# Designing a minibinder for Nucleoredoxin-like protein 2

The target is Nucleoredoxin-like protein 2 from Strongyloididae.

Target sequence: MNVTRKVLKLSDVLQKQSILKNIQVRNGSFVSQLITDAKLLRGDGTKGKASELLKDKVVGLYVSAGWCPSCRVYTSKLKKFYEEINKEKHQFEIIFISGDKTSEDMVEYFQEKMGKWLMMEHDLSNSTTVKNECNIKSIPAFVIIDKKGDVVVSDGRNQVNGRGKIEPFVLFEEWKKIAI

Starting binder sequence: SELEELKEMWEDLGLDNMSDEQLANMVKQYKEAIKNGEVDPDDLDDYEDVLYYMEEYVKYKAKRQ

A model of the two together, with the target as the first chain:
Amino acid sequence: MNVTRKVLKLSDVLQKQSILKNIQVRNGSFVSQLITDAKLLRGDGTKGKASELLKDKVVGLYVSAGWCPSCRVYTSKLKKFYEEINKEKHQFEIIFISGDKTSEDMVEYFQEKMGKWLMMEHDLSNSTTVKNECNIKSIPAFVIIDKKGDVVVSDGRNQVNGRGKIEPFVLFEEWKKIAI
Amino acid sequence: SELEELKEMWEDLGLDNMSDEQLANMVKQYKEAIKNGEVDPDDLDDYEDVLYYMEEYVKYKAKRQ
């Protein structure tokens, strides 16, 4: 049973919504409100306020799920990037937004694979809202938001993944210029 | 080492819990999806990364036979 869950997937939900024409939507007001009101969880399960946890940091939203093989591979890359950027001071924060079916699966995935960043409380309606407001069609997805909660980097997954062309600190400094 | 990193990812992806037939089928499906243009270009690197780990595992098992 657990084995089947671990390898599932992917098949071929290759479907991306084939209608991406003409949608360049930047929308942060609802995401900002959701994050402000959300209880963000640390790795030990304790909760904290967004205003304290996110203060003075570049903030990324990471939409991912433990049943997704591509997500598990990408999480390792994102973790290395996160640790490099934060090795001297904690200037970059990530909020994991789970596509896992249950809170237990979300926490298990986080504990197994993720860096020392934050989780949004498991709630499928919030996850759906974030995906819709950020125009996220597939996972893994990684976006950078500004202080208003507006998405200012929509293709962060590809930027981190293609880092052989850009050094991590150079990439992060570009994000910082537009997110702060 | 490289091998230790591969083993960690193979376990994480659950490849060591697959039968040889399940693994071969999954590799075939990934290769066909990529070759046939069925993978969104934005997701292509992700699919290729998973395929890489699967193919390395197939090679590893073959050396043990």

Every structure described here, and every gain, loss or neutral effect, is a computational estimate rather than a measurement.

## D49E

Is D49E, in the binder's third helix, deleterious to binding of the target?

Prediction: Yes, deleterious. Glutamate keeps the negative charge and lengthens the side chain by one carbon. Neither design can be placed reliably on the target, so there are no contacts to explain the loss. The starting design remains the running best.

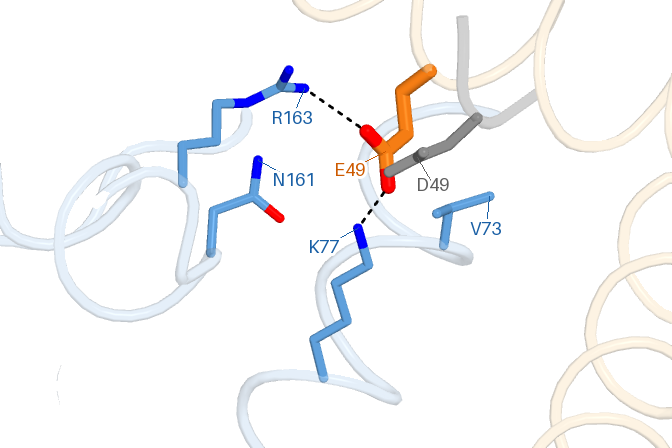
D49E near target V73, K77, N161 and R163, with the old side chain gray, the new one orange and target residues blue. In every panel, a dashed line is a polar contact in that particular model; the discussion ignores those that don't recur across predictions.

## N17E

How would you characterise the effect of N17E, in a binder loop?

Prediction: Favourable; binding improves. The binder now takes a defined position, with E17 forming a salt bridge to target R5. Neutral asparagine cannot make such a charge pair, which may account for the gain. This variant becomes the running best.

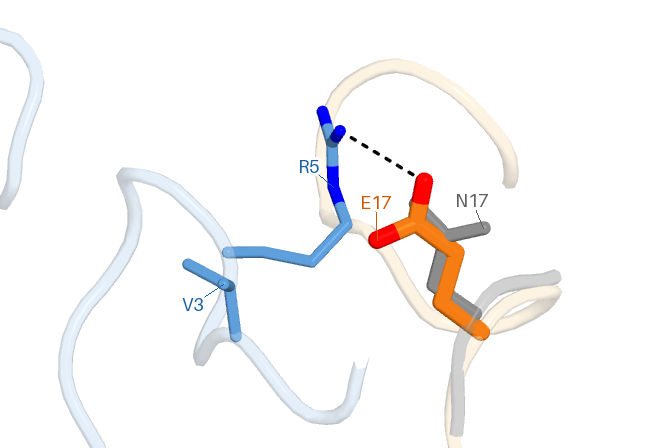
N17E with target V3 and R5.

## D46I

If D46I were the only difference from the running best, would binding remain the same?

Prediction: No, it would increase greatly. In the third helix, binder D46 lies against target P140 and forms a salt bridge with R157. Isoleucine gives up the bridge, but packs against target S70, P140 and R157 and makes a backbone hydrogen bond to S70. Elsewhere, binder D45 switches its salt bridge from target R163 to R157, and binder Q29 leaves target L10.

The proline ring and the hydrocarbon part of arginine probably suit a nonpolar partner better than a charged one. D46I is carried forward.

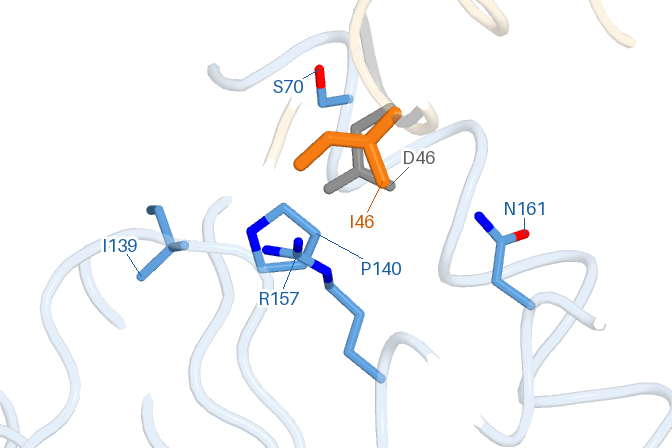
D46I among target S70, I139, P140, R157 and N161.

## I46Y

Does I46Y, at the same position, improve binding, or is it a liability?

Prediction: It is a serious liability. Where isoleucine fits against target S70, P140 and R157, the tyrosine variant has no dependable placement. Its large ring and polar hydroxyl may be more than this site can accommodate. I46 stays.

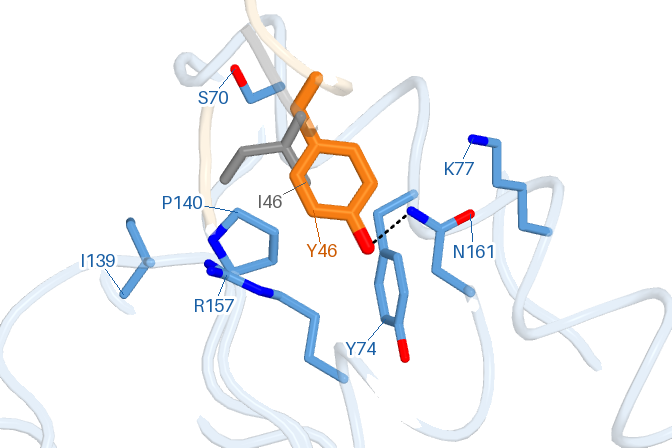
I46Y with target residues including S70, Y74, P140 and R157.

## D49N

Is D49N deleterious to binding of the target?

Prediction: Yes, strongly so. In the running best, binder D49 forms a salt bridge with target K77. Asparagine has nearly the same size but no charge, and with it the binder's position becomes uncertain. This suggests that the charge matters, while the earlier loss with glutamate hints that length matters too. D49 is retained.

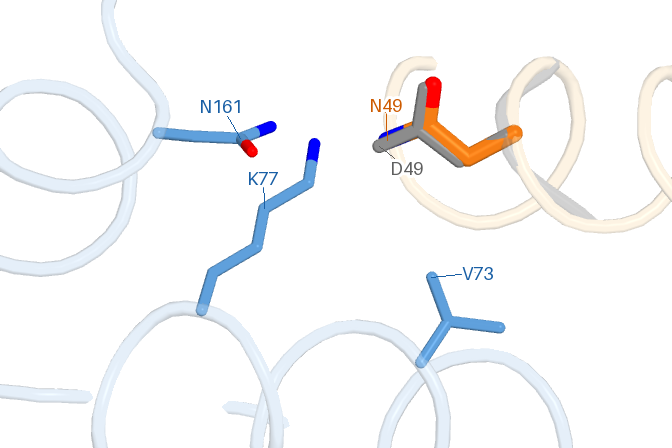
D49N laid onto the earlier design's pose, beside target V73, K77 and N161.

## L13F + D49L

What is the effect of L13F + D49L on binding to the target?

Prediction: Very unfavourable; binding suffers badly. Binder L13, in the first helix, rests on target P69 and V73, while binder D49 pairs with target K77. The variant finds no reliable arrangement. Phenylalanine may crowd the nonpolar patch, and leucine cannot form a salt bridge, but their effects cannot be separated here. Neither is kept.

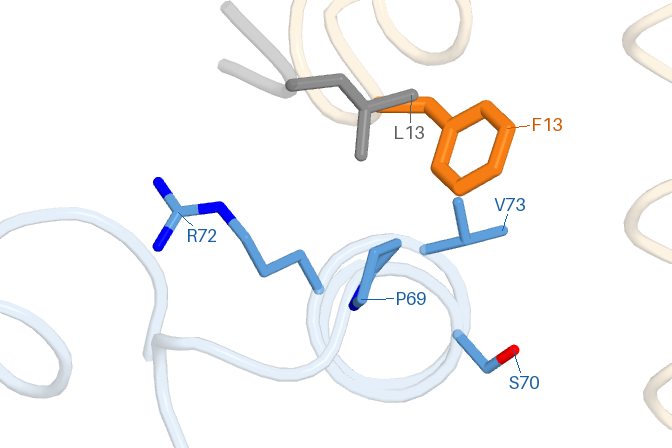
L13F with target P69, S70, R72 and V73.

## P41E

If P41E were the only change to the running best, would binding remain the same?

Prediction: Yes, about the same. At this position in the binder's third helix, neither proline nor glutamate makes lasting contact with the target. That probably explains why such a different side chain is tolerated. The running best keeps P41.

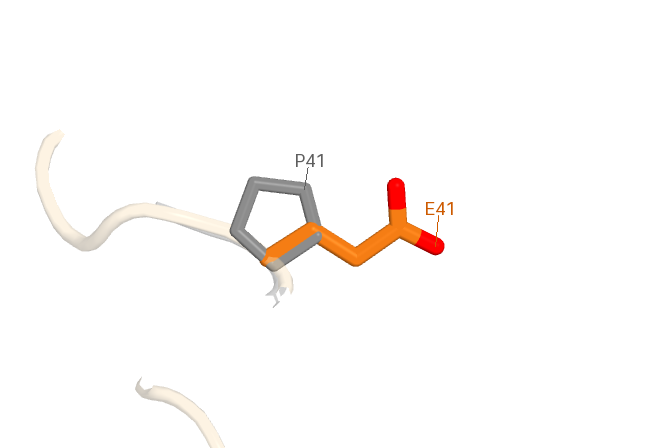
P41E with the old binder laid onto the new pose and no target residue close enough to draw.

## M9W + L13W

Does M9W + L13W improve binding, or is it a liability?

Prediction: It is a major liability. In the binder's first helix, M9 touches target V73, and L13 touches both P69 and V73. With two tryptophans, the binder cannot be placed with confidence. The rings may be too bulky for this patch, although either replacement could be responsible. Both are dropped.

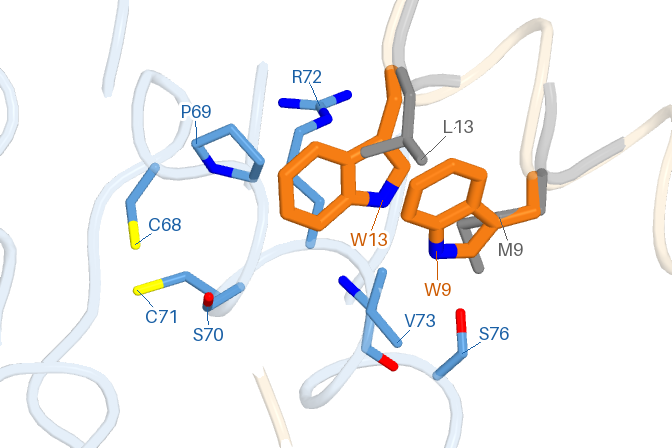
M9W + L13W laid onto the earlier design's pose, near target P69, R72, V73 and S76.

## V50L

Is V50L, in the third helix, deleterious to binding?

Prediction: Yes, highly deleterious. Binder V50 sits against target P69 and S70, whereas leucine keeps only P69. Binder I46 also loses its backbone hydrogen bond to S70. New hydrogen bonds, from binder D45 to target N158 and binder D49 to target N161, do not compensate. The longer side chain plausibly shifts the helix away from S70. V50 stays.

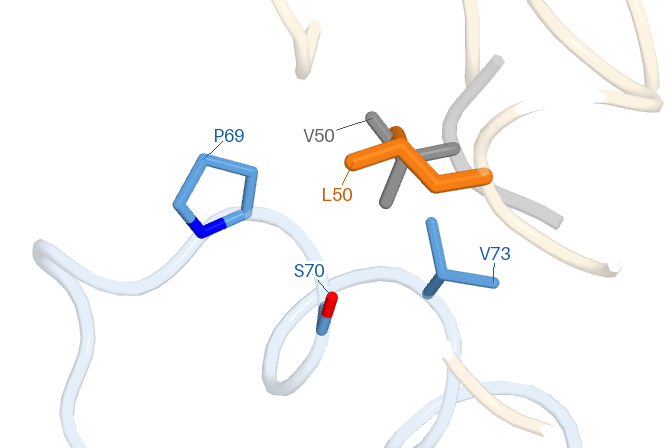
V50L with target P69, S70 and V73.

## D45R + M54L

How would you characterise the effect of D45R + M54L, both in the third helix?

Prediction: Favourable; binding improves. Binder D45 has a salt bridge to target R157 and a hydrogen bond to N161. Arginine instead lies against target R163, with its positive charge close to those of K77 and R163. Binder position 54 makes no persistent contact before or after.

Elsewhere, binder L13 gains packing with target R72, binder D42 a backbone hydrogen bond to target N158, and binder D49 a hydrogen bond to target N161. Binder I46 loses its backbone hydrogen bond to target S70. The new contacts may outweigh the losses and the repulsion, but neither replacement can be credited alone. Both enter the running best.

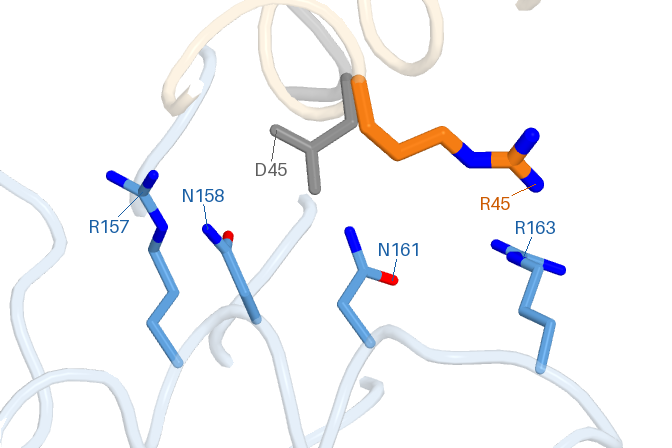
D45R with target R157, N158, N161 and R163.

## D12E + L44E

If D12E + L44E were all that differed from the running best, would binding remain the same?

Prediction: No, it would decrease sharply. Binder D12, in the first helix, packs and forms salt bridges with target R72 and K113. It also makes a backbone hydrogen bond to R72 and sits near the target's negative E112. Binder L44, in the third helix, has no regular target partner.

The variant has no well-defined position. A longer acid may fit poorly among these charges, or losing L44 may disturb the binder itself. Neither replacement is kept.

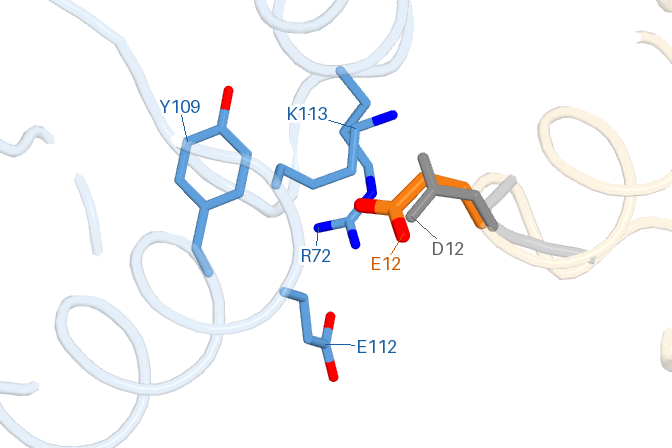
D12E laid onto the earlier design's pose, with target R72, Y109, E112 and K113.

## I46L

Does I46L improve binding, or is it a liability?

Prediction: Neither; it is roughly neutral. Leucine preserves the packing against target P140 and R157 while exchanging S70 for Y74. Set beside aspartate and tyrosine, this suggests that the site prefers a medium-sized aliphatic group and tolerates either branching pattern. The running best keeps I46.

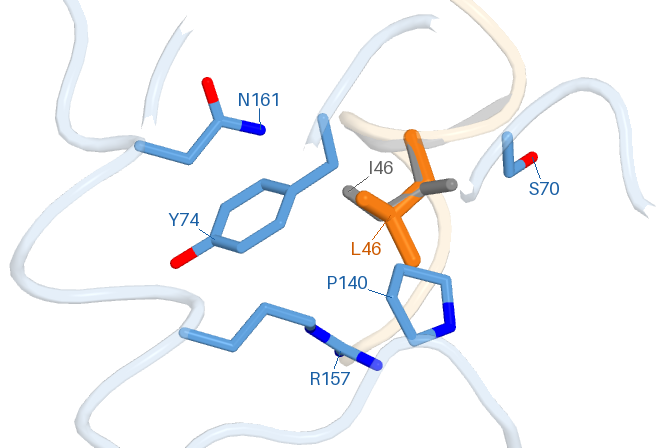
I46L with the old binder laid onto the new pose, near target S70, Y74, P140 and R157.

## M9Y

Is M9Y, in the first helix, deleterious to binding?

Prediction: Yes, severely. Tyrosine touches target V73, as methionine does, but its neighbours change. Binder D12 loses its salt bridge to target R72, and binder L13 loses its packing there. D12 gains a hydrogen bond to target S76 and escapes the like charge of E112, apparently too little in return. The rigid ring may displace this helix from R72. M9 stays.

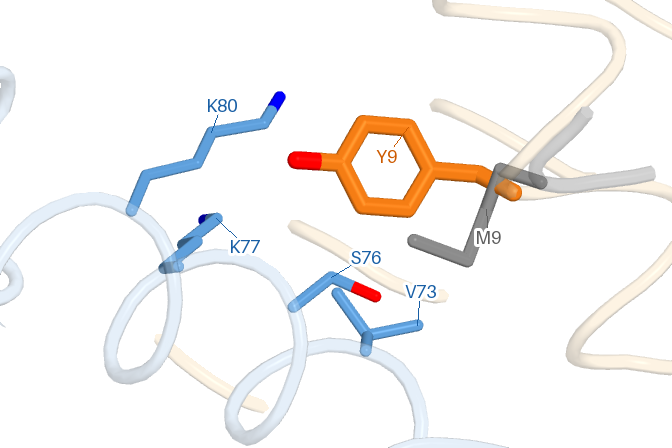
M9Y with the old binder laid onto the new pose, beside target V73, S76, K77 and K80.

## D12Q

What effect does D12Q have on binding to the target?

Prediction: A very unfavourable one; binding suffers greatly. Glutamine keeps the backbone hydrogen bond to target R72 and the packing with K113, but loses both salt bridges and the packing with R72. Binder L13 also leaves R72, and binder D42 loses its backbone hydrogen bond to target N158, although binder R45 is no longer close to target K77. The charge pairs at position 12 appear important, and D12 is retained.

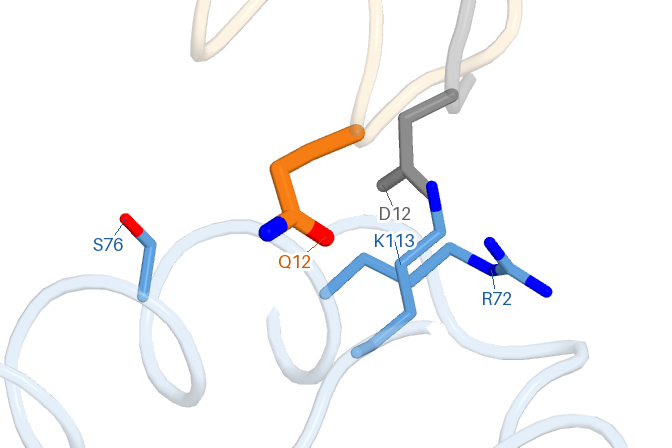
D12Q with target R72, S76 and K113.

## D49Y

If D49Y were the only difference from the running best, would binding remain the same?

Prediction: No, it would decrease steeply. Binder D49 now has both a salt bridge to target K77 and a hydrogen bond to N161. Tyrosine removes the charge and adds bulk, and no trustworthy placement emerges. As with the other replacements here, the likely lesson is that a short acid fits best. D49 stays.

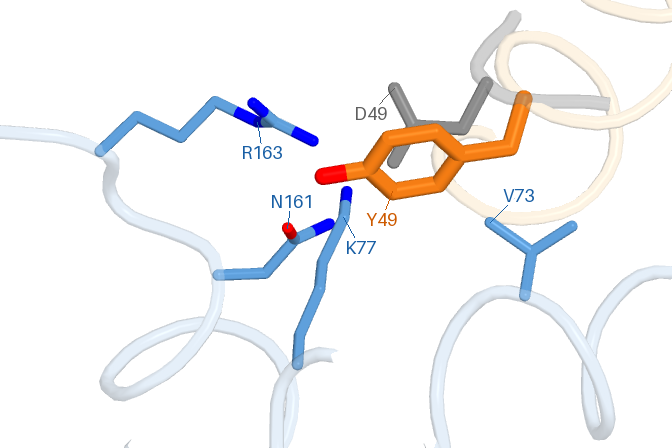
D49Y laid onto the earlier design's pose, with target V73, K77, N161 and R163.

## The final design and what the target wants

The best design carries N17E + D45R + D46I + M54L. It is predicted to bind far better than the start, with a confidently modelled interface.

Final sequence: SELEELKEMWEDLGLDEMSDEQLANMVKQYKEAIKNGEVDPDDLRIYEDVLYYLEEYVKYKAKRQ

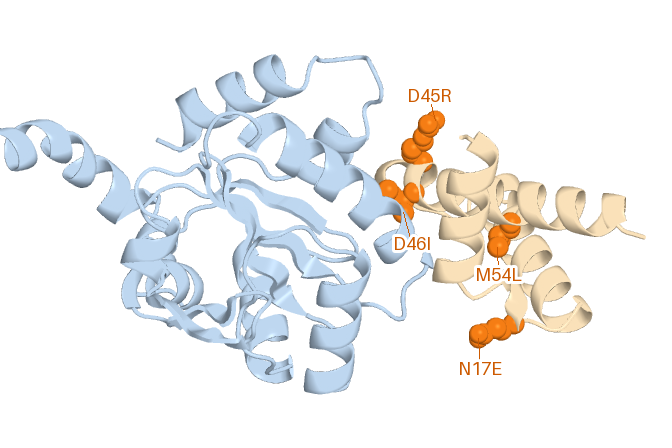
The final complex, with the target pale blue, the binder pale orange and side chains that differ from the start as orange spheres.

The predictions favour nonpolar side chains of closely matched size. Binder M9, L13, M26, V50 and Y53 cover the target patch formed by P69, S70 and V73. Position 46 does best with isoleucine or leucine against target P140 and R157.

They also favour short acids facing the surrounding positive charges: binder D12 with target R72 and K113, and binder D49 with target K77. Binder D43 pairs with target R157 and hydrogen-bonds to S138, while binder D42 makes backbone hydrogen bonds to target R157 and N158, though neither position is varied. An acid is not always preferred near arginine, as D46I shows. E17 helps when introduced, but its bridge to target R5 is absent from the final interface, and R45 and L54 are supported only as a pair.

The predictions argue against aromatic rings at binder positions 9, 46 and 49, and possibly at 13, where they appear only alongside other replacements. They likewise disfavour enlarging V50 to leucine or giving up the aspartate at 12 or 49.